Antibody Fv design against a Leuconostoc fallax bacteriocin immunity protein

Target, the bacteriocin immunity protein (possibly a single domain of it): MKNKRMDAVLEAFNNAYNDPAAMAFPGIADILTKYQPKMNHTAINRSVISALGHDLHIYALLNLGKTSETVNTLIVALGRSWDQDNFAKGISLTLF

Starting Fv, with heavy (H:) and light (L:) chains each numbered sequentially: VH: QVQLQQSGADLVRPGASVKLSCTASGFDISGYLIHWVKQRPEQGLEWIGRILLSYSYIKYAPKFQDKATLTADTSSNTAYLQLSSLTSEDTAVYYCGRPNRNGSWGQGTTLTVSS VL: DIVMTQSQKLMSTSVGDRVSITCKASQIVNEFLAWYQQKPGQSPKPLIYLADARNTGVPDRFTGSGSGTDFTLTINNVQSDDLADYFCLQSNFELSTFGAGTKLELK

The two are predicted to dock like this:
């Protein structure tokens, strides 16, 4: 169950990281590159998911959703994986 | 326990302004998106806008751009909805809400605009 | 603006039934969709977020499904306590939009 959510995050991250449309947006490339070293089964954890989710969510809000479908898919996967109690850094990661 | 407590019912004249409050307990309001919603009698829900104070982020629905002003104050842990140039169309219940898995909505504030 | 259409304004049901309430977006909203329940005289209560995830305390008989533009709230084994208005809400990173609501009542 838990590994299934982590696998979904890792897959969605890989799809966004290798998507030229996603990497063309200001700040998206920087965020994804910052977290790329931790996007593997050894390094990924709840803290990493929370931090990445926060950074992408805030970027999307401040930039009026100017992202890509692969980044949106990644944001959804992150929200399903870490949001059990909505406690990451005191900021809500869902609009819903 | 996460709660949002809204200010009491208000009766105001057309042309006036009003400031409705929404006080959070159990969490720091500045770190969460707070939504405001309007519901006229026997009508559905209308999204007014949202605020995320920590990032100075505020977004309004287009129809409320010139009607509503969202603010928040960390010292009182309170979000505010100000409505200007009131008309009978502003008579409604107004809700504040925190979204997500553990989301909560205030009990609503009834605003009546009457000549 | 994205328009959220709940084509069923009123649905009549009986206790124990299975009902499906639909919501259609005028353009793709992916999984950024929520469902709310509202009983007479009460504030809205969140039921579903991210299209299919239950909010805390929501019974499993409430199921969200769909993606893109077509979304469904399914209530299995309807209870009298489930008689309420149901609203979908899309939230993209620009705006949020409610559907007009579906009232669920007893036959």
């Amino acid at each position: 169950m838990k590994n299934k959510r982590m696998d979904a995050v890792l897959e969605a991250f890989n799809n966004a990281y290798n998507d030229p449309a996603a990497m063309a947006f200001p700040g998206i490339a920087d965020i994804l590159t910052k977290y790329q070293p931790k996007m593997n089964h050894t390094a990924i954890n709840r803290s990493v998911i929370s931090a990445l989710g926060h950074d992408l969510h805030i970027y999307a809000l401040l930039n009026l959703g100017k992202t890509s479908e692969t980044v949106n898919t990644l944001i959804v996967a992150l929200g399903r994986s870490w949001d059990q109690d909505n406690f990451a850094k005191g900021i809500s990661l869902t609009l819903f | 326990q996460v709660q949002l407590q809204q200010s009491g019912a208000d009766l105001v004249r057309p042309g006036a302004s009003v400031k409705l409050s929404c006080t959070a307990s159990g969490f720091d309001i500045s770190g969460y998106l707070i939504h405001w919603v309007k519901q006229r009698p026997e009508q559905g829900l209308e999204w007014i806008g949202r605020i995320l104070l920590s990032y100075s982020y505020i977004k309004y629905a287009p129809k409320f751009q010139d009607k509503a002003t969202l603010t928040a104050d960390t010292s009182s842990n309170t979000a505010y909805l100000q409505l200007s140039s009131l008309t009978s169309e502003d008579t409604a219940v107004y809700y504040c809400g925190r979204p997500n898995r553990n989301g909560s909505w205030g009990q609503g504030t009834t605003l009546t605009v009457s000549s | 603006d994205i328009v959220m259409t709940q084509s069923q304004k009123l649905m009549s049901t009986s206790v124990g039934d299975r009902v499906s309430i639909t919501c259609k977006a005028s353009q793709i909203v992916n999984e950024f969709l929520a469902w709310y329940q509202q009983k007479p005289g009460q504030s809205p209560k969140p039921l579903i977020y991210l299209a299919d995830a239950r909010n805390t305390g929501v019974p499993d008989r409430f199921t969200g499904s769909g993606s893109g533009t077509d979304f469904t709230l399914t209530i299995n084994n309807v209870q009298s306590d489930d008689l309420a208005d149901y609203f979908c809400l899309q939230s993209n990173f620009e705006l949020s939009t409610f559907g007009a609501g579906t009232k669920l009542e007893l036959k």

All structures and outcomes described here were predicted by a model, and none was measured in an experiment.

1. L:Glu94Asn, in CDR-L3, increased predicted affinity over the starting design. Both side chains rested against Leu64 in a target loop, so the contacts did not explain the gain. Removing a negative charge from beside a hydrophobic residue may have helped. This variant became the current lead.

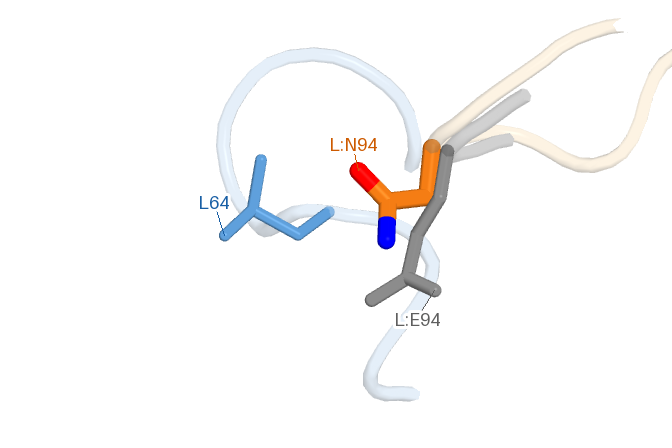
L:Glu94Asn beside target Leu64, with the old side chain in gray, the new one in orange and target residues in blue. Throughout, dashed lines are the polar contacts of just the one model drawn; the text follows the consensus of the predictions, so the two can differ.

2. With H:Leu33Tyr in CDR-H1 and L:Ala34Gly in CDR-L1, computed binding went down sharply from the current lead. H:Leu33 had touched target Leu61, whereas the tyrosine lay against target His57 and Leu95 and hydrogen-bonded to the histidine. L:Ala34 had grazed target Phe96, and the glycine made no consistent contact. The new hydrogen bond apparently did not make up for lost hydrophobic contact or a more flexible backbone, though the two changes could not be judged separately.

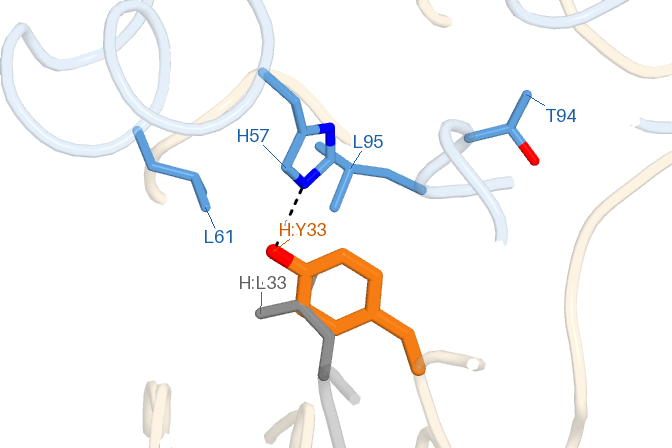
H:Leu33Tyr with target His57, Leu61, Thr94 and Leu95.

3. H:Tyr57Arg in CDR-H2, combined with L:Phe93Ile in CDR-L3, was predicted to be very harmful. In the current lead, H:Tyr57 covered target Leu61 and Leu62, and L:Phe93 sat among target His57, Ala60, Leu61, Gly65, Ile75 and Leu95. The variant could not be placed reliably on the target, so its contacts were unknown. A charge beside the leucines and a smaller, branched side chain in the largely nonpolar pocket were both plausible causes.

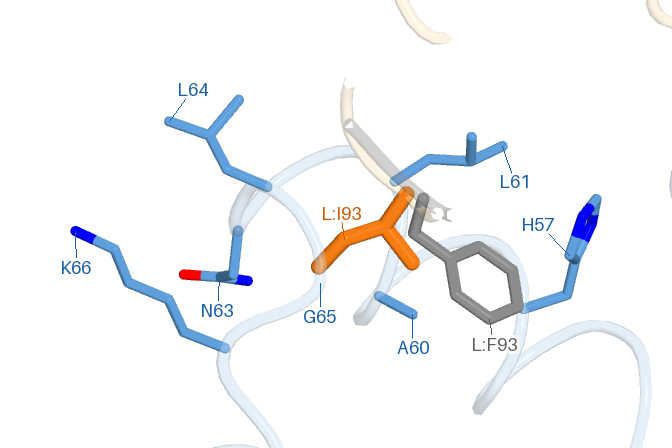
L:Phe93Ile, overlaid on the earlier design's pose, near target His57, Ala60, Leu61 and Gly65.

4. H:Leu33His and L:Phe32Met, in CDR-H1 and CDR-L1, together decreased predicted affinity. The histidine kept the contact with target Leu61 and added Leu95. The methionine stayed on target Val76 and reached Phe96, but gave up Asn72 and Ile75, which the phenylalanine had covered. A flat ring may suit that helix face better than a flexible chain, although the more polar residue at H:33 could also have been responsible.

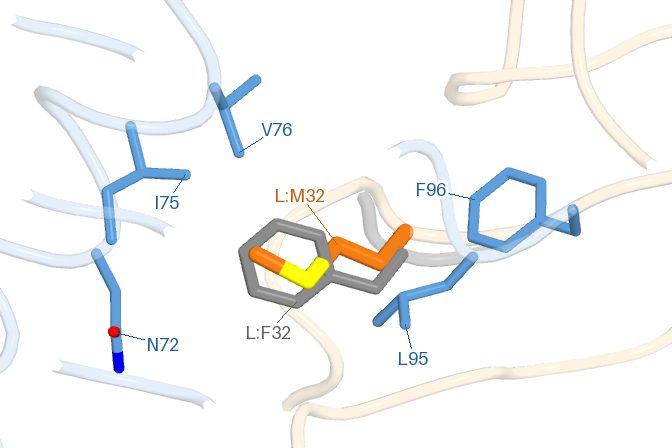
L:Phe32Met with target Asn72, Ile75, Val76 and Phe96.

5. The CDR-H3 changes H:Pro99Met and H:Arg101Thr left computed binding about where it was. The proline had contacted target Leu95 and the arginine Asp83, while their replacements only brushed Thr94 and Gln84, respectively. H:Asn100 gained a hydrogen bond to the backbone of target Thr94, and H:Asn102 lost one to Asp85. The loop seemed able to trade contacts at little cost, but the changes were not kept.

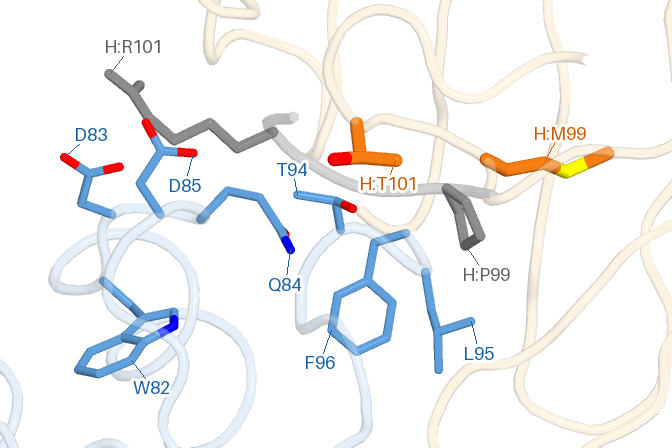
H:Pro99Met and H:Arg101Thr with target Asp83, Gln84, Thr94 and Leu95.

6. L:Glu31Pro, in CDR-L1, was predicted to be harmful. The proline touched target Val76 just as the glutamate had, but contacts disappeared elsewhere: L:Phe32 with target Asn72, L:Asn94 with Leu64, and H:Pro99 with Leu95. Proline restricts the backbone, and here it may have bent the loop enough to disturb the wider fit.

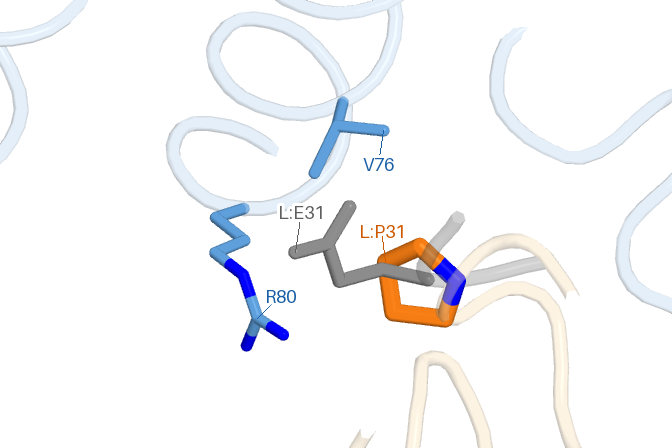
L:Glu31Pro with target Val76 and Arg80.

7. When L:Leu50Asn in CDR-L2 was paired with L:Phe93Glu, predicted affinity decreased steeply. L:Leu50 had lain against target Gly79 and made a backbone hydrogen bond with Arg80, while L:Phe93 had filled the pocket between target Ala60, Leu61, Ile75 and Leu95. No dependable binding arrangement emerged for the variant. Both changes replaced hydrophobic side chains with polar ones, and burying a carboxylate in that pocket would probably be especially costly.

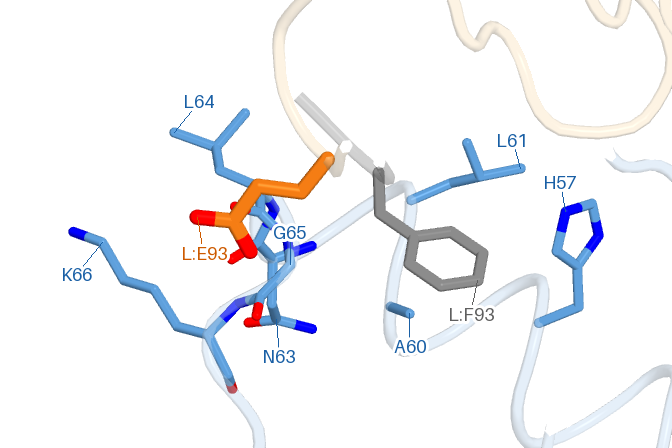
L:Phe93Glu, superimposed on the earlier design's pose, near target His57, Ala60, Leu61 and Gly65.

8. L:Phe93Tyr alone made computed binding go down. The tyrosine retained most of the phenylalanine's neighbors, hydrogen-bonded to target His57 and reached Leu64, but no longer touched Ile75. L:Phe32 also lost target Asn72, and L:Asn94 lost Leu64. Since only a hydroxyl had been added, the result suggested a closely fitting pocket in which a hydrogen bond did not compensate for shifting the ring.

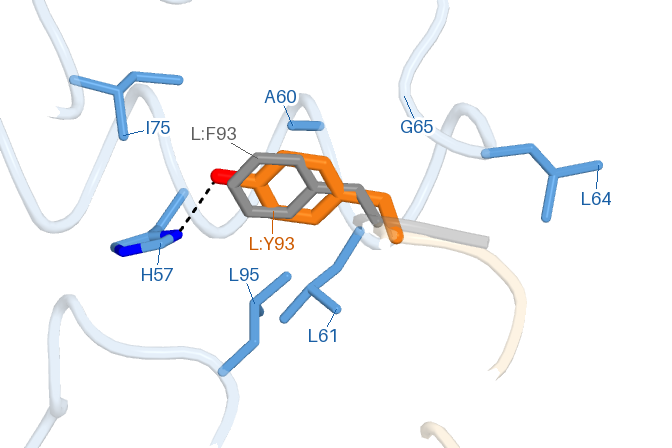
L:Phe93Tyr with target His57, Leu61, Leu64 and Ile75.

9. L:Leu50Thr with L:Phe93Leu brought a large decrease in predicted affinity. The threonine preserved the backbone hydrogen bond with target Arg80 but lost the contact with Gly79. Of all the target residues around L:Phe93, the leucine reached only Ala60. Hydrophobicity alone therefore seemed insufficient to replace the ring, although the change at L:50 may have shared the blame.

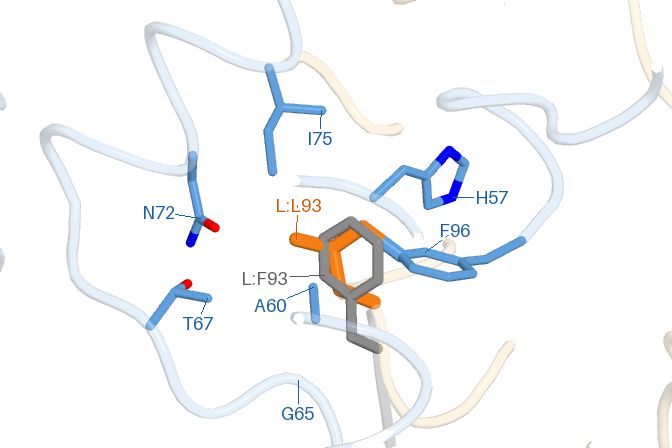
L:Phe93Leu with target His57, Ala60, Gly65 and Ile75.

10. The pair H:Asn100Pro and L:Asn94Thr was predicted to be harmless but offered no clear gain. In CDR-H3, the asparagine's contact with target Thr94 gave way to a glancing one between the proline and Phe96, and L:Thr94 still touched target Leu64. H:Tyr55 picked up target Leu62 while H:Pro99 lost Leu95, so small gains and losses may have cancelled. The current lead was unchanged.

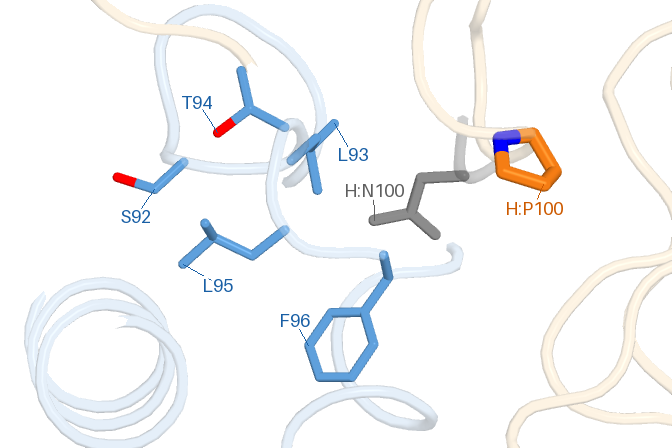
H:Asn100Pro with target Ser92, Thr94, Leu95 and Phe96.

11. After H:Tyr32Phe in CDR-H1 and L:Asp52Asn in CDR-L2, computed binding held roughly steady. The ring at H:32 moved its contact from target Gly90 to Ser92. At L:52, a salt bridge with target Arg80 became a hydrogen bond. Neither the tyrosine hydroxyl nor the full negative charge appeared essential, and neither change was carried forward.

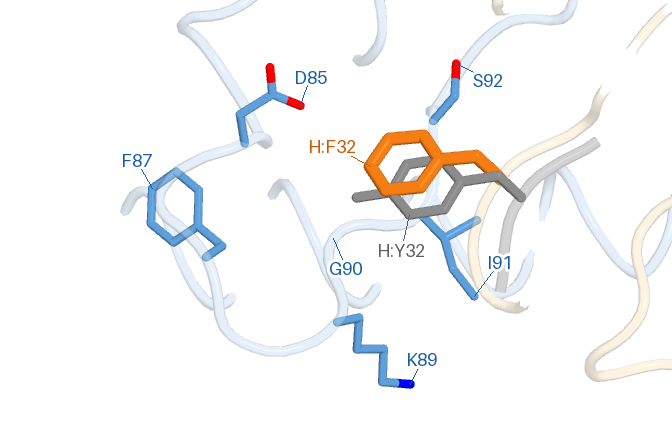
H:Tyr32Phe with target Gly90, Ile91 and Ser92.

12. H:Tyr32Asn together with H:Asn100Ser was predicted to be helpful. Where the tyrosine had simply leaned on target Gly90, the asparagine hydrogen-bonded to the backbone of Gly90 and Ser92 and touched Ile91. The serine only skimmed target Ser92 and Thr94, H:Pro99 gained a backbone hydrogen bond with Ser92, and H:Asn102 lost its bond to Asp85. A short amide is well suited to an exposed loop backbone, though the gain could not be assigned to either change alone. Both entered the current lead.

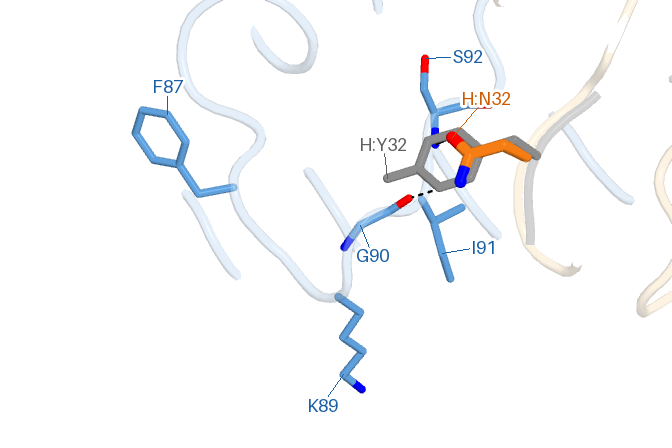
H:Tyr32Asn with target Gly90, Ile91 and Ser92.

13. With H:Arg101Ser and L:Glu31Lys, computed binding went far down. The arginine had contacted target Asp83 and Gln84 and hydrogen-bonded to the Asp83 backbone, while the glutamate had touched target Val76. The model gave no trustworthy placement for the variant. Threonine had been tolerated at H:101 in trial 5, which cast some suspicion on the charge reversal at L:31, near target Arg80. However, the arginine may have mattered more in this newer lead.

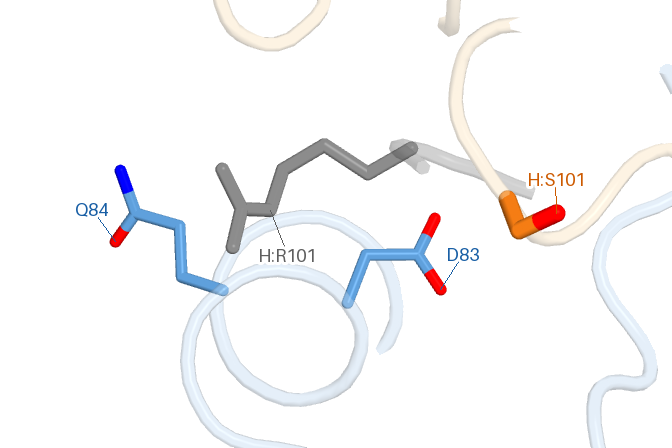
H:Arg101Ser, laid onto the earlier design's pose, with target Asp83 and Gln84.

14. Predicted affinity decreased with H:Tyr55Gly in CDR-H2 and H:Pro99Ala in CDR-H3. The tyrosine had hydrogen-bonded to target His54 and rested against His54 and Ile58, none of which the glycine maintained. The alanine kept the backbone hydrogen bond with target Ser92 and the contact with Phe96, but lost Thr94 and Leu95. L:Ser91 also lost target Leu95. Shrinking both side chains probably left hydrophobic surface uncovered.

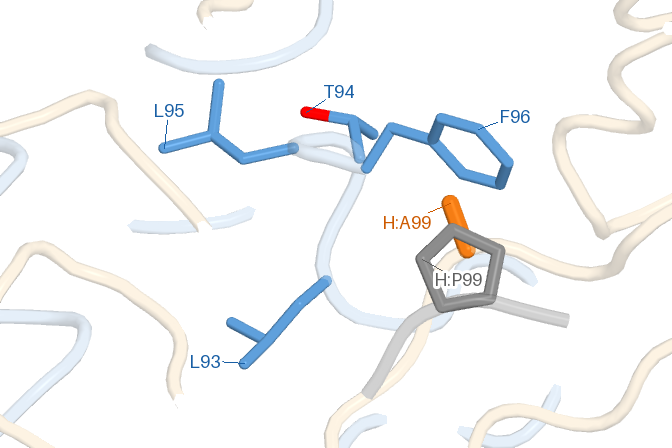
H:Pro99Ala with target Thr94, Leu95 and Phe96.

15. H:Tyr57His and H:Ser100Pro made computed binding go up. The histidine still covered target Leu61 and Leu62, and the proline settled against target Phe96, replacing the serine's faint contacts. H:Arg50, H:Tyr55 and H:Lys59 gained target Leu61, Leu62 and Leu64, respectively. Meanwhile, H:Asn32 and H:Pro99 lost their hydrogen bonds with target Ser92, and H:Tyr55 moved off His54. The smaller ring may have let CDR-H2 approach the leucines more closely. Proline at H:100 had brought no gain in the setting of trial 10, so its share remained uncertain. The variant became the current lead.

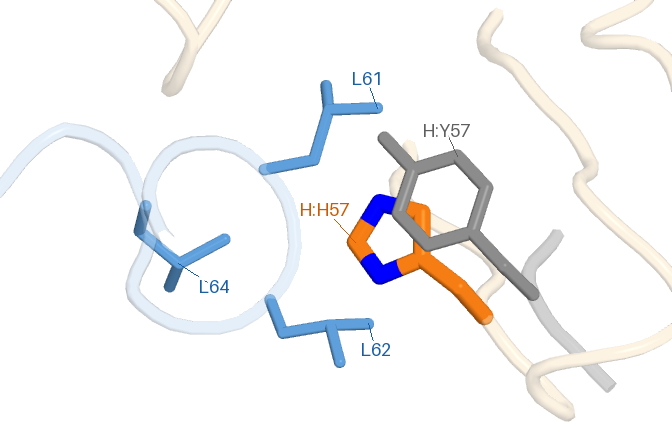
H:Tyr57His with target Leu61, Leu62 and Leu64.

16. H:Asn32Tyr, a return to the starting residue, and L:Leu50Phe were together predicted to be harmful. The tyrosine touched target Lys89 instead of hydrogen-bonding to the Gly90 backbone. The phenylalanine kept target Gly79 and Arg80 but exchanged Phe96 for Val76. The binder shifted, bringing H:His35, H:Val37 and H:Trp47 against target Phe96, while L:Phe32 lost Phe96, H:Leu33 lost Leu95 and H:Pro99 lost Thr94. The added bulk may have forced a poorer fit around the target's tail.

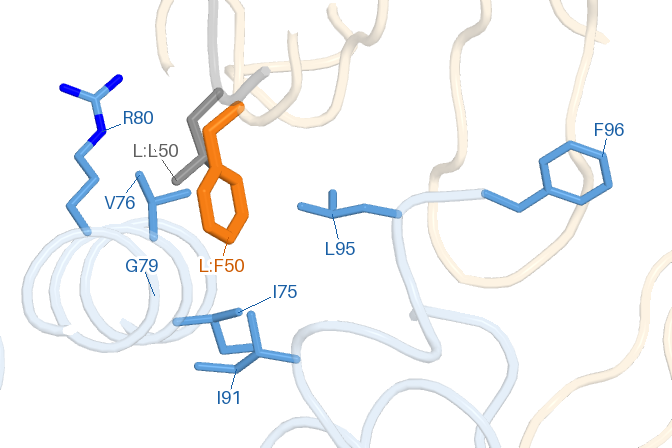
L:Leu50Phe with target Val76, Gly79, Arg80 and Phe96.

17. L:Phe93Met with L:Asn94Tyr decreased predicted affinity greatly. The methionine kept target Ala60 and Ile75 and reached Gly65 and Phe96, but lost His57, Leu61 and Leu95. The tyrosine touched target Leu64 as the asparagine had, and H:Leu33 lost Leu61. Removal of the ring at L:93 was the likelier cause, given the earlier trials there, but it was not isolated.

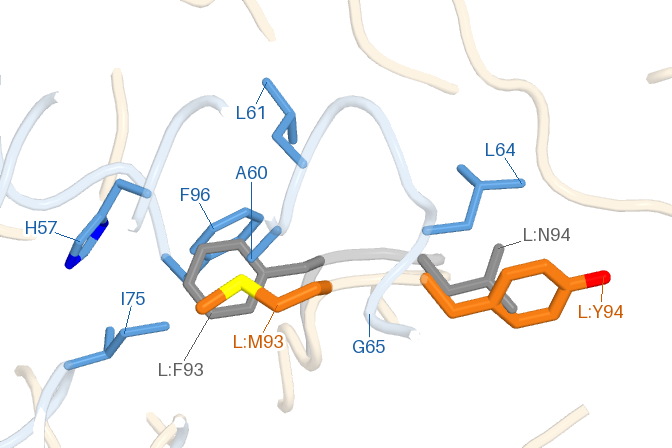
L:Phe93Met and L:Asn94Tyr with target His57, Ala60, Leu61, Leu64 and Ile75.

The best design was the one from trial 15, which carried H:Tyr32Asn, H:Tyr57His, H:Asn100Pro (by way of serine) and L:Glu94Asn. Its predicted binding was far better than that of the start, and its interface was modelled with confidence.

Final Fv: VH: QVQLQQSGADLVRPGASVKLSCTASGFDISGNLIHWVKQRPEQGLEWIGRILLSYSHIKYAPKFQDKATLTADTSSNTAYLQLSSLTSEDTAVYYCGRPPRNGSWGQGTTLTVSS VL: DIVMTQSQKLMSTSVGDRVSITCKASQIVNEFLAWYQQKPGQSPKPLIYLADARNTGVPDRFTGSGSGTDFTLTINNVQSDDLADYFCLQSNFNLSTFGAGTKLELK

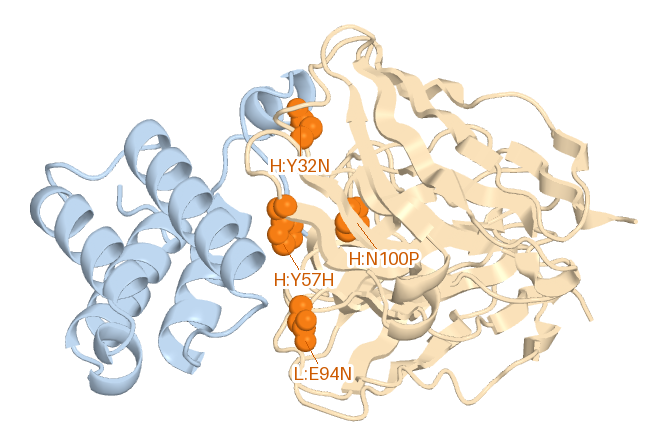
The final complex, with the target in pale blue, the binder in pale orange and side chains that differ from the start as orange spheres.

The predictions favored, above all, phenylalanine at L:93, in the pocket formed by target His57, Ala60, Leu61, Ile75 and Leu95. Every variant that replaced it fared worse, although only tyrosine was tested alone. Nonpolar contacts carried much of the remaining interface: L:Phe32 on target Asn72, Ile75 and Val76, L:Leu50 on Gly79, Arg80 and Phe96, H:Leu33 on Leu61 and Leu95, and the prolines at H:99 and H:100 along Thr94 to Phe96. Rings at H:55 and H:57 covered target Ile58, Leu61 and Leu62.

At the edges, the predictions favored a small neutral residue at L:94 beside target Leu64, an amide at H:32 for the Gly90 backbone, and a hydrogen-bond acceptor at L:52 for Arg80. They argued against proline at L:31 and against gaining a hydrogen bond at the expense of hydrophobic fit. On the weaker evidence of paired changes, they also disfavored lysine at L:31, rings at H:33 or L:50, polar residues at L:50, arginine at H:57 and glycine at H:55.